Q: Which surface of the target does this nanobody cover? The target is methionine--tRNA ligase from candidate-phyla bacteria, possibly one domain of it.

Target: MATIDDFHKIEMKVGTIISTEEIEGSDKLLKLKVDFGEESPRQVLSGIKNKVSTEALVGKQFPFVTNLEPRKMMGLESQAMILGAGDGEVFALFNPTNEVPSGTKLK

Starting nanobody: EVQLVESGGGLVQAGGSLRLFCAASGFSMSNSYTAWLRQAPGKRREWVAYINPWGGTLYADSVRDRFTISRDNAKNTVSLQMNSLKPEDTAIYFCAARENRRGRGFSPSERLLHWGQGTQVTVSS

A model of the two together, with the target as the first chain:
């Protein structure tokens, strides 16, 4: 069983995807630039390239986990994790019902 | 009908300045996410500058301190002031925008990113 203390260890924030870029040599990873209301955008790598269109991503808001240790993939750093539901054939991302300032916390 | 129209492109010598404009009709720029992107011949389109509905701005590293994005609510425009231009800045510049739907938006299925047709910027050495 997870405890309430375990839950409080995870920080989640609304991020606005500014842009996407394909990664040469990868058919699954997208490189995202994400606004979290910080001085610089974060780079986020996510295996959603074949699961969503860029039209569904750019300029839209999504929930991200923002306090994981950065991960390196394909020699690039990922600084947050986009939340998704499903695997393989069934996959969805989440949008806020109303737009909020970039960096707004989830709780 | 929503439209975005870019203007202000042209030919300029290296070290010069240009100001691009993105004029919106059919929605309010003051309540919109707006970005400038650019595409040089044979290159991928790349993000350049961004302004959010709350006034926050972000820039690509290659243009930081040379370009400034701003919004003029009276004219319903977003502009990109480009200073200290280099030949590497030569590209077609596009604006893209989406209206913030907080309290006044359309349904999630109608939230489309709108694009202008682009304006050419050419920087000669």
């Amino acid at each position: 069983m997870a405890t309430i203390d375990d839950f409080h260890k995870i920080e989640m924030k609304v991020g606005t995807i500014i842009s996407t870029e394909e990664i040469e040599g990868s058919d699954k990873l997208l490189k995202l630039k994400v606004d979290f209301g910080e001085e610089s955008p974060r780079q986020v790598l996510s295996g959603i390239k074949n699961k969503v269109s860029t039209e569904a991503l750019v300029g839209k808001q999504f929930p991200f986990v923002t306090n994981l240790e950065p991960r390196k993939m394909m020699g690039l750093e990922s600084q947050a994790m986009i939340l998704g539901a499903g695997d393989g054939e069934v996959f969805a991302l989440f949008n806020p019902t109303n737009e909020v300032p970039s960096g707004t916390k989830l709780k | 009908e929503v439209q975005l129209v870019e203007s202000g492109g042209g030919l300029v010598q290296a070290g010069g300045s240009l100001r691009l404009f993105c004029a919106a009709s059919g929605f309010s720029m003051s309540n919109s996410y707006t970005a400038w992107l650019r595409q040089a011949p044979g290159k991928r389109r790349e993000w350049v500058a961004y302004i959010n509905p709350w006034g926050g701005t972000l820039y690509a590293d290659s243009v930081r301190d040379r370009f400034t994005i701003s919004r003029d609510n009276a004219k319903n425009t977003v502009s990109l002031q480009m200073n200290s231009l280099k030949p590497e800045d030569t590209a077609i510049y596009f604006c893209a925008a989406r209206e913030n739907r907080r309290g006044r938006g359309f349904s999630p299925s109608e939230r489309l990113l709108h694009w202008g047709q682009g304006t050419q910027v050419t920087v000669s050495s």

A: It covers strands bearing target Ile18, Asp35 and Val58, plus loops around Pro41 and Glu99. Numbering runs sequentially along each chain, without an antibody scheme. Every structure and binding verdict here is computed, not measured.

Q: Binder Tyr33, in CDR1, touches target Thr16 and hydrogen-bonds to Gln61. Does Tyr33 to Phe weaken binding?

A: No, it strengthens predicted binding and becomes the baseline, the best design so far. Phe33 rests against target Ile18, Val58 and Gly59, a nonpolar patch that probably suits its ring. Binder Arg101 loses its salt bridge to target Glu99.

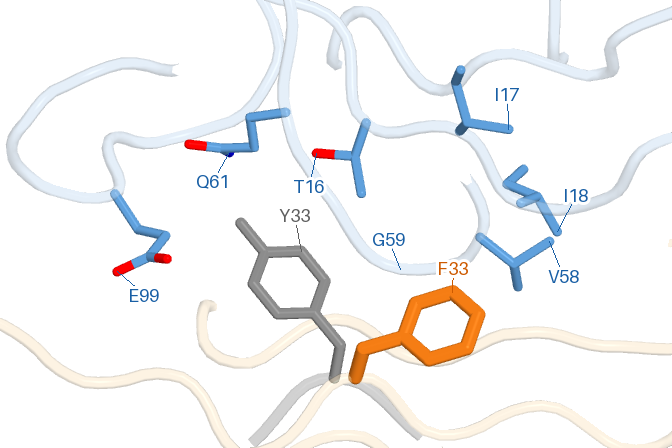
Tyr33 to Phe near target Ile18 and Val58, with the old side chain gray, the new orange and target residues blue. Throughout, dashed lines are the polar contacts of just the one model drawn; only those that persist from model to model count as bonds in the text.

Q: In CDR2, Trp54 covers target Glu99, Val100 and Pro101, while Leu58 meets target Asp35, Ser40 and Pro41. Would Trp54 to Tyr with Leu58 to Tyr make the complex more or less stable?

A: Far less stable in the prediction, so the baseline stays. No reliable binding arrangement emerges to show why.

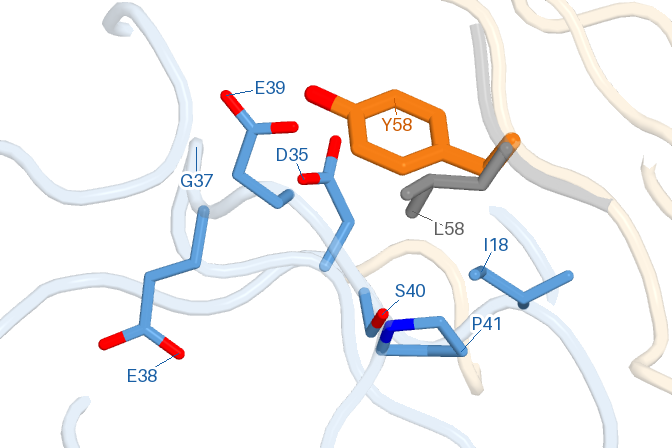
Leu58 to Tyr, overlaid on the earlier pose near target Asp35 and Pro41.

Q: CDR2's Tyr50 and Asn52 both hydrogen-bond to target Asp35, and Tyr50 touches target Ile18. What does Tyr50 to Ile with Asn52 to His do to affinity?

A: It sharply reduces predicted affinity, leaving the docking uncertain. Isoleucine's lack of a hydroxyl may contribute.

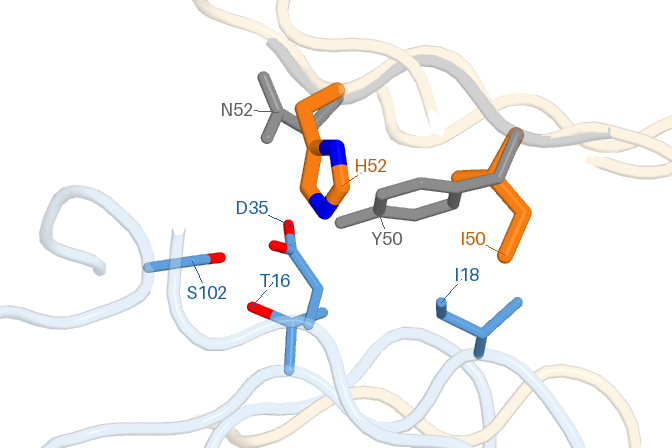
Tyr50 to Ile and Asn52 to His, overlaid on the earlier pose near target Asp35.

Q: Asn52 bonds to target Asp35, while CDR3's Arg102 grazes target Glu99. Can Asn52 to Phe with Arg102 to His out-bind the baseline?

A: No, it is predicted to fall far short, with no dependable structure. Phenylalanine may crowd a small polar site.

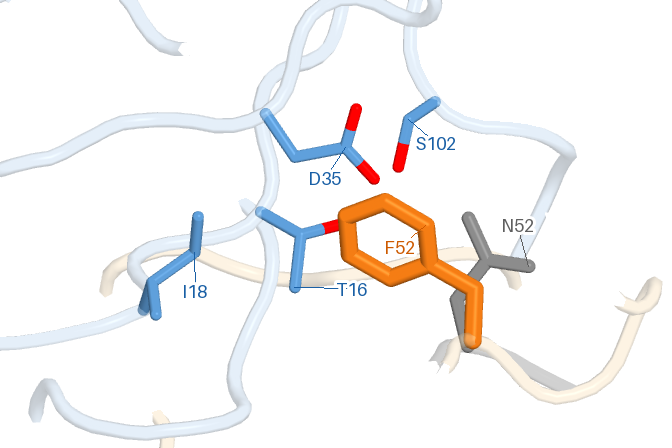
Asn52 to Phe, overlaid on the earlier pose near target Asp35.

Q: In CDR3, Arg98 hydrogen-bonds to the backbone of target Glu55 and Val58, and Asn100 touches target Glu99. Does Arg98 to Lys with Asn100 to His retain, exceed or fall short of baseline binding?

A: It falls far short in the model, which cannot place it reliably. Lysine keeps the charge but perhaps cannot reproduce arginine's branched hydrogen bonding.

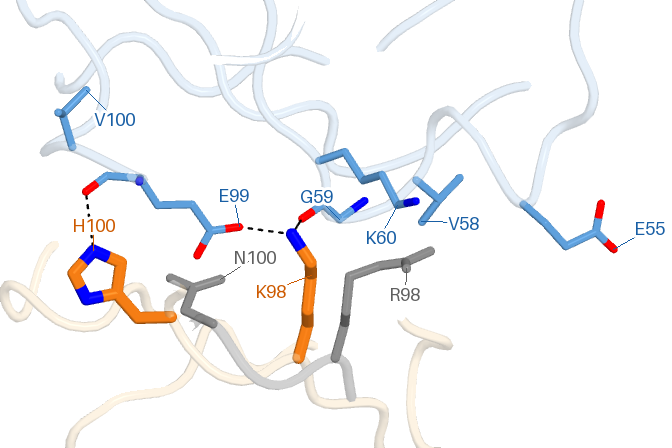
Arg98 to Lys and Asn100 to His near target Glu55, Val58 and Glu99.

Q: Leu58 leans on target Pro41, while CDR3's Phe106 has no lasting contact. Is binding enhanced by Leu58 to His with Phe106 to Ser?

A: No, predicted binding is greatly diminished and the placement unclear. Histidine may fit poorly, or Phe106 may support its own loop.

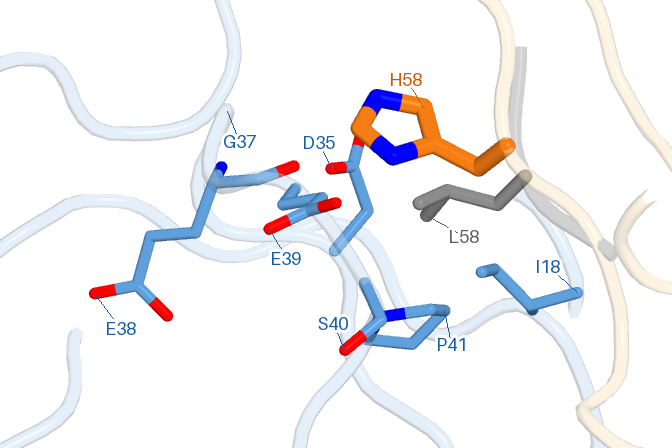
Leu58 to His near target Asp35 and Pro41.

Q: Does Trp54 to Tyr alone, beside target Val100 and Pro101, weaken binding?

A: Yes, severely, by prediction. No trustworthy pose results, but this single mutation suggests that the target loop needs tryptophan's broader ring.

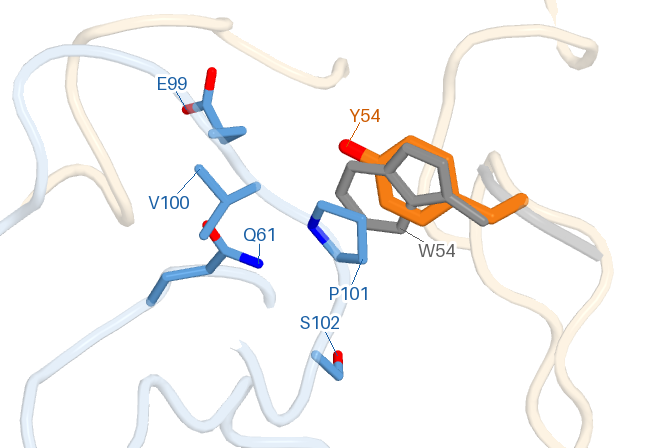
Trp54 to Tyr, overlaid on the earlier pose near target Val100 and Pro101.

Q: Neither Pro53 in CDR2 nor Leu112 in CDR3 consistently touches the target. Would Pro53 to Ser with Leu112 to Arg make the complex more or less stable?

A: More stable, as modelled, and both join the baseline. Ser53 makes no regular contact, and Arg112 only brushes target Glu55. Framework Trp47 gains contact with target Lys33, while Asn52 loses its bond to target Asp35. These contacts don't readily explain the gain.

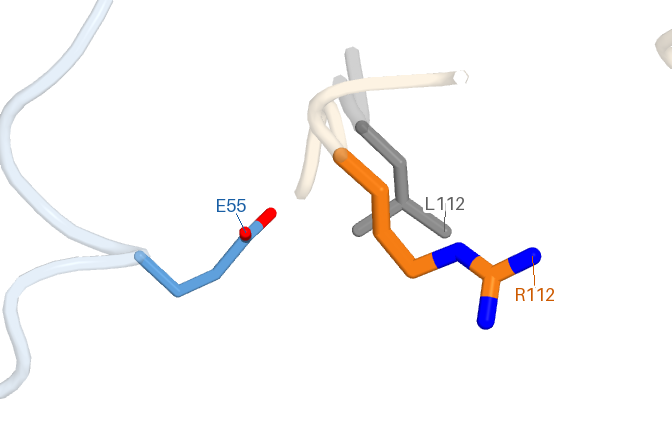
Leu112 to Arg near target Glu55.

Q: CDR3's Arg101 now touches target Thr97 and bonds to the backbone of Pro96, while Leu58 still meets target Pro41. What does Leu58 to Tyr with Arg101 to Gln do to affinity?

A: Expected affinity drops steeply, without a credible pose. Tyrosine may be too bulky at 58, though this trial cannot separate the mutations.

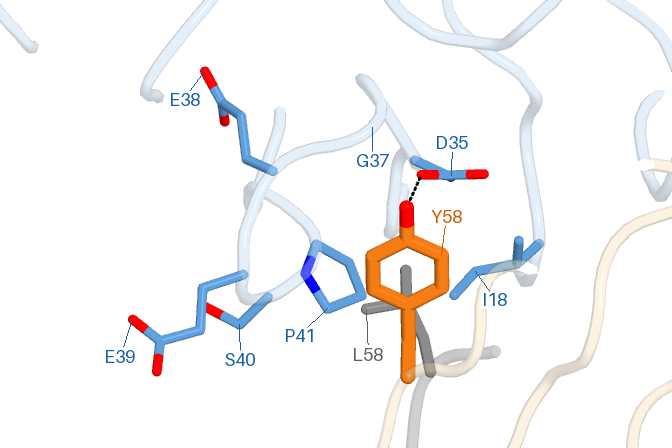
Leu58 to Tyr near target Ser40 and Pro41.

Q: Phe33 covers target Ile18, Val58 and Gly59, and Tyr50 bonds to target Asp35. Can Phe33 to Tyr with Tyr50 to Phe out-bind the baseline?

A: No, computed binding is far weaker and the geometry unresolved. The starting design docks with Tyr33, so suspicion falls on the hydroxyl lost at 50.

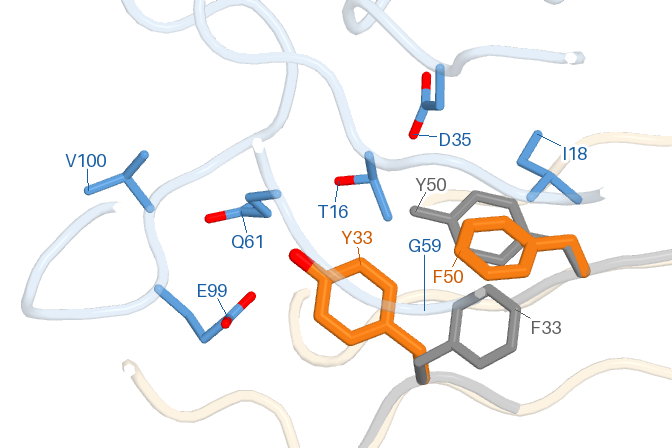
Phe33 to Tyr and Tyr50 to Phe, overlaid on the earlier pose near target Ile18 and Asp35.

Q: Tyr50 contacts target Ile18 and Asp35, and Asn100 touches target Glu99. Does Tyr50 to His with Asn100 to Gly match, exceed or trail the baseline?

A: It trails in predicted binding. His50 keeps both contacts and the hydrogen bond, which may limit the damage. Gly100 hardly reaches target Glu99, and binder Phe33 and Leu113 lose contacts with target Val58 and Glu55, respectively. New bonds to the target backbone elsewhere apparently don't compensate.

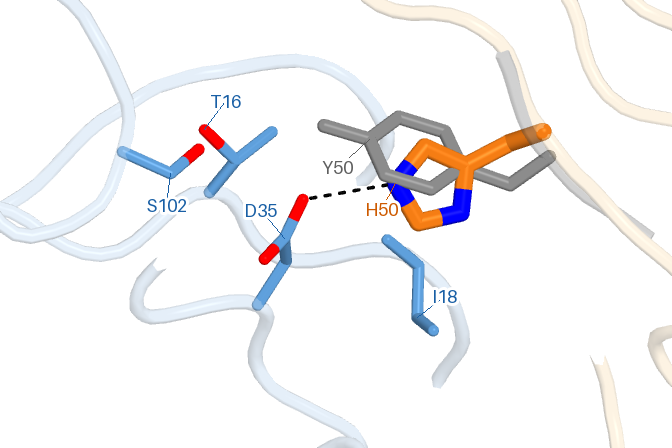
Tyr50 to His near target Ile18 and Asp35.

Q: Tyr50 and Arg101 bond to target Asp35 and Pro96, respectively. Is binding enhanced by Tyr50 to Arg with Arg101 to Lys?

A: No, it is heavily diminished in the prediction, with no convincing fit. A positive charge facing target Asp35 may be no substitute for a ring.

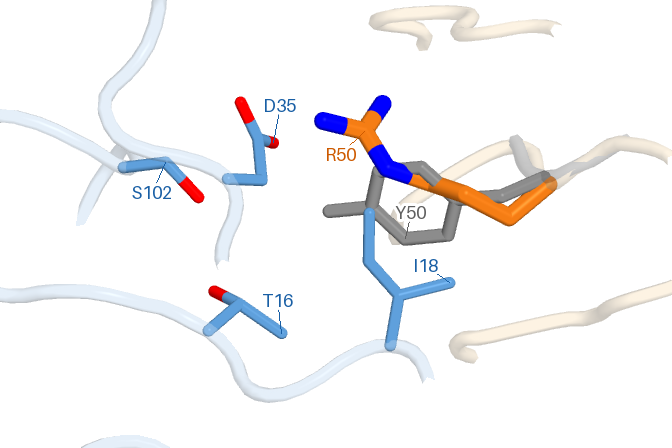
Tyr50 to Arg, overlaid on the earlier pose near target Ile18 and Asp35.

Q: Leu58 spans target Asp35, Ser40 and Pro41, and the backbone of CDR3's Gly103 bonds to target Asn98. Does Leu58 to Val with Gly103 to Thr weaken binding?

A: Yes, modelled binding is much weaker, despite new hydrogen bonds to target Glu99. Val58 reaches only target Pro41, and Thr103 loses the backbone bond. Valine is probably too short, and threonine may restrict the loop.

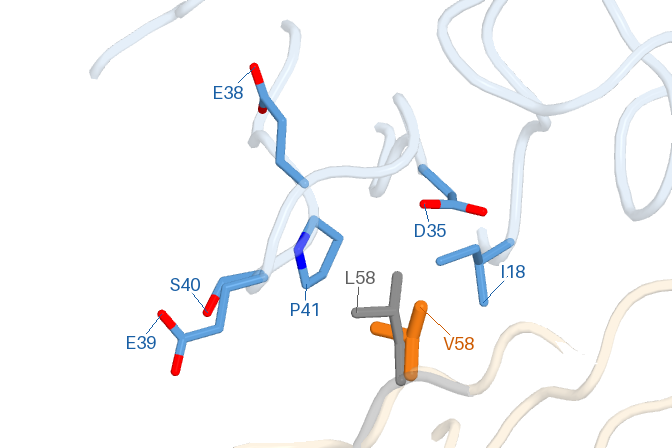
Leu58 to Val near target Asp35 and Pro41.

Q: Phe33 sits on target Ile18, Val58 and Gly59, and Arg101 on target Pro96 and Thr97. Would Phe33 to Tyr with Arg101 to Tyr make the complex more or less stable?

A: More stable, by prediction, and both enter the baseline. Tyr33 keeps the packing and hydrogen-bonds to target Ile18's backbone. Tyr101 lies against target Thr97 and bonds backbone to backbone with Glu99. Binder Asn52 regains target Asp35, while Trp47 leaves target Lys33. Since phenylalanine wins at 33 in the first trial, the gain may depend on Tyr101 or the changed surroundings.

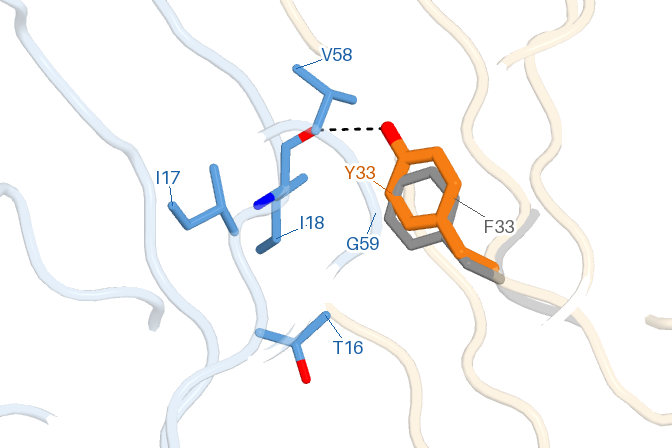
Phe33 to Tyr near target Ile18, Val58 and Gly59.

Q: Trp54 covers target Val100 and Pro101, and Arg98 now also forms a salt bridge with target Glu55. What does Trp54 to Arg with Arg98 to Gln do to affinity?

A: It greatly lowers predicted affinity, and no clear pose remains. Losing the broad ring, the salt bridge or both could be responsible.

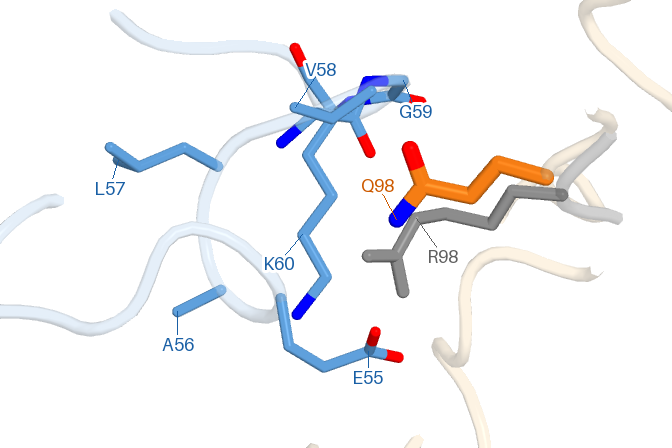
Arg98 to Gln, overlaid on the earlier pose near target Glu55 and Lys60.

Q: Leu58 touches target Pro41, and Tyr101 touches target Thr97. Can Leu58 to Tyr with Tyr101 to Gly out-bind the baseline?

A: No, it is expected to fall far short, and its position is uncertain. Glycine offers no ring for packing, which may compound a poor fit at 58.

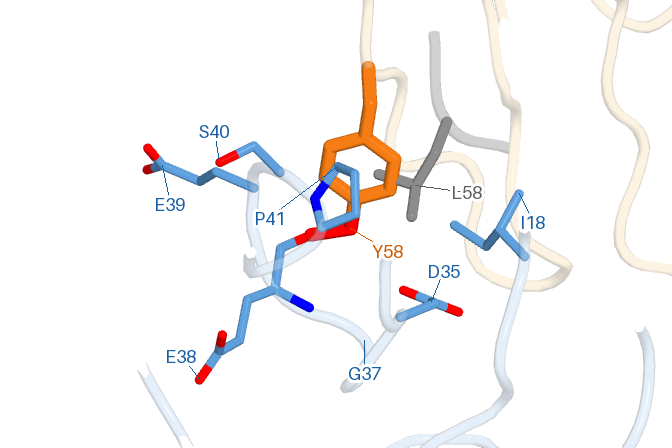
Leu58 to Tyr near target Asp35 and Ser40.

Q: Trp54 and Leu58 rest against the target's Pro101 and Pro41 loops, respectively. Does Trp54 to Phe with Leu58 to Tyr retain, exceed or fall short of baseline binding?

A: It falls far short in the model. Both residues keep their partners, and Tyr58 adds hydrogen bonds to target Asp35 and the Glu38 backbone. However, binder Trp47, Tyr50 and Asn100 lose contacts, suggesting that the wider fit shifts.

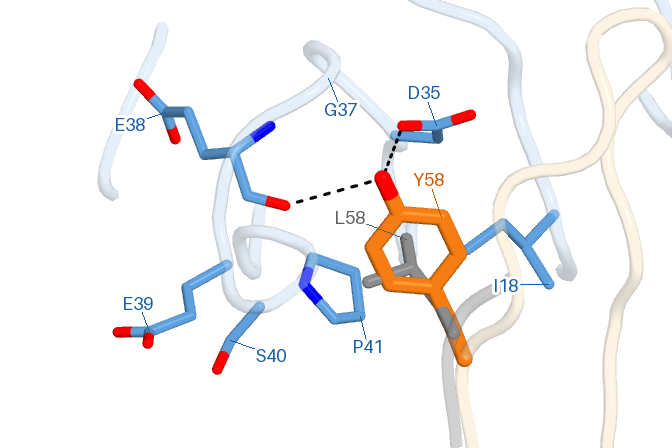
Leu58 to Tyr near target Asp35, Glu38 and Pro41.

Q: Which design ranks highest overall?

A: The one carrying Pro53 to Ser, Arg101 to Tyr and Leu112 to Arg, with Tyr33 as at the start. Its predicted binding is far better than the starting design's, and its interface is modelled with moderate confidence.

Sequence: EVQLVESGGGLVQAGGSLRLFCAASGFSMSNSYTAWLRQAPGKRREWVAYINSWGGTLYADSVRDRFTISRDNAKNTVSLQMNSLKPEDTAIYFCAARENYRGRGFSPSERRLHWGQGTQVTVSS

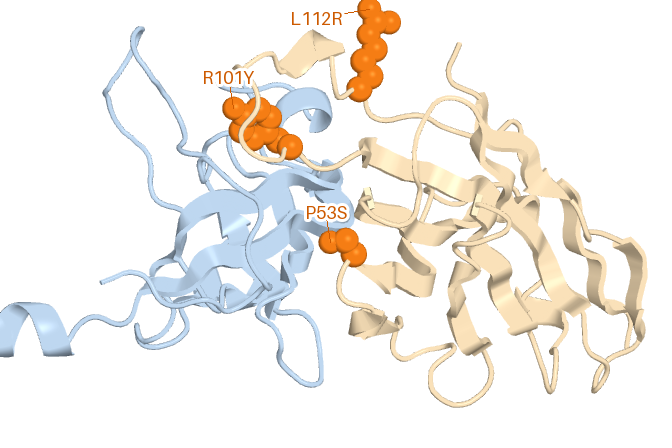
The whole final complex, with the target pale blue, the binder pale orange and side chains differing from the start as orange spheres.

Q: What does this target want from a binder?

A: The predictions favor an aromatic ring at binder position 33 over target Ile18 and Val58, and a broad tryptophan at 54 against target Val100 and Pro101. Around target Asp35, they favor a hydrogen-bonding ring at 50, preferably tyrosine, a small polar asparagine at 52 and leucine at 58. In CDR3, they favor Arg98 reaching target Glu55, with Asn100, Tyr101 and Gly103 following the target's Thr97 to Glu99 stretch.

They argue against shrinking Trp54, resizing Leu58, removing the hydrogen-bond donors facing target Asp35, or replacing Arg98. Among those warnings, only Trp54 to Tyr is tested alone, so the rest are inferences from paired mutations.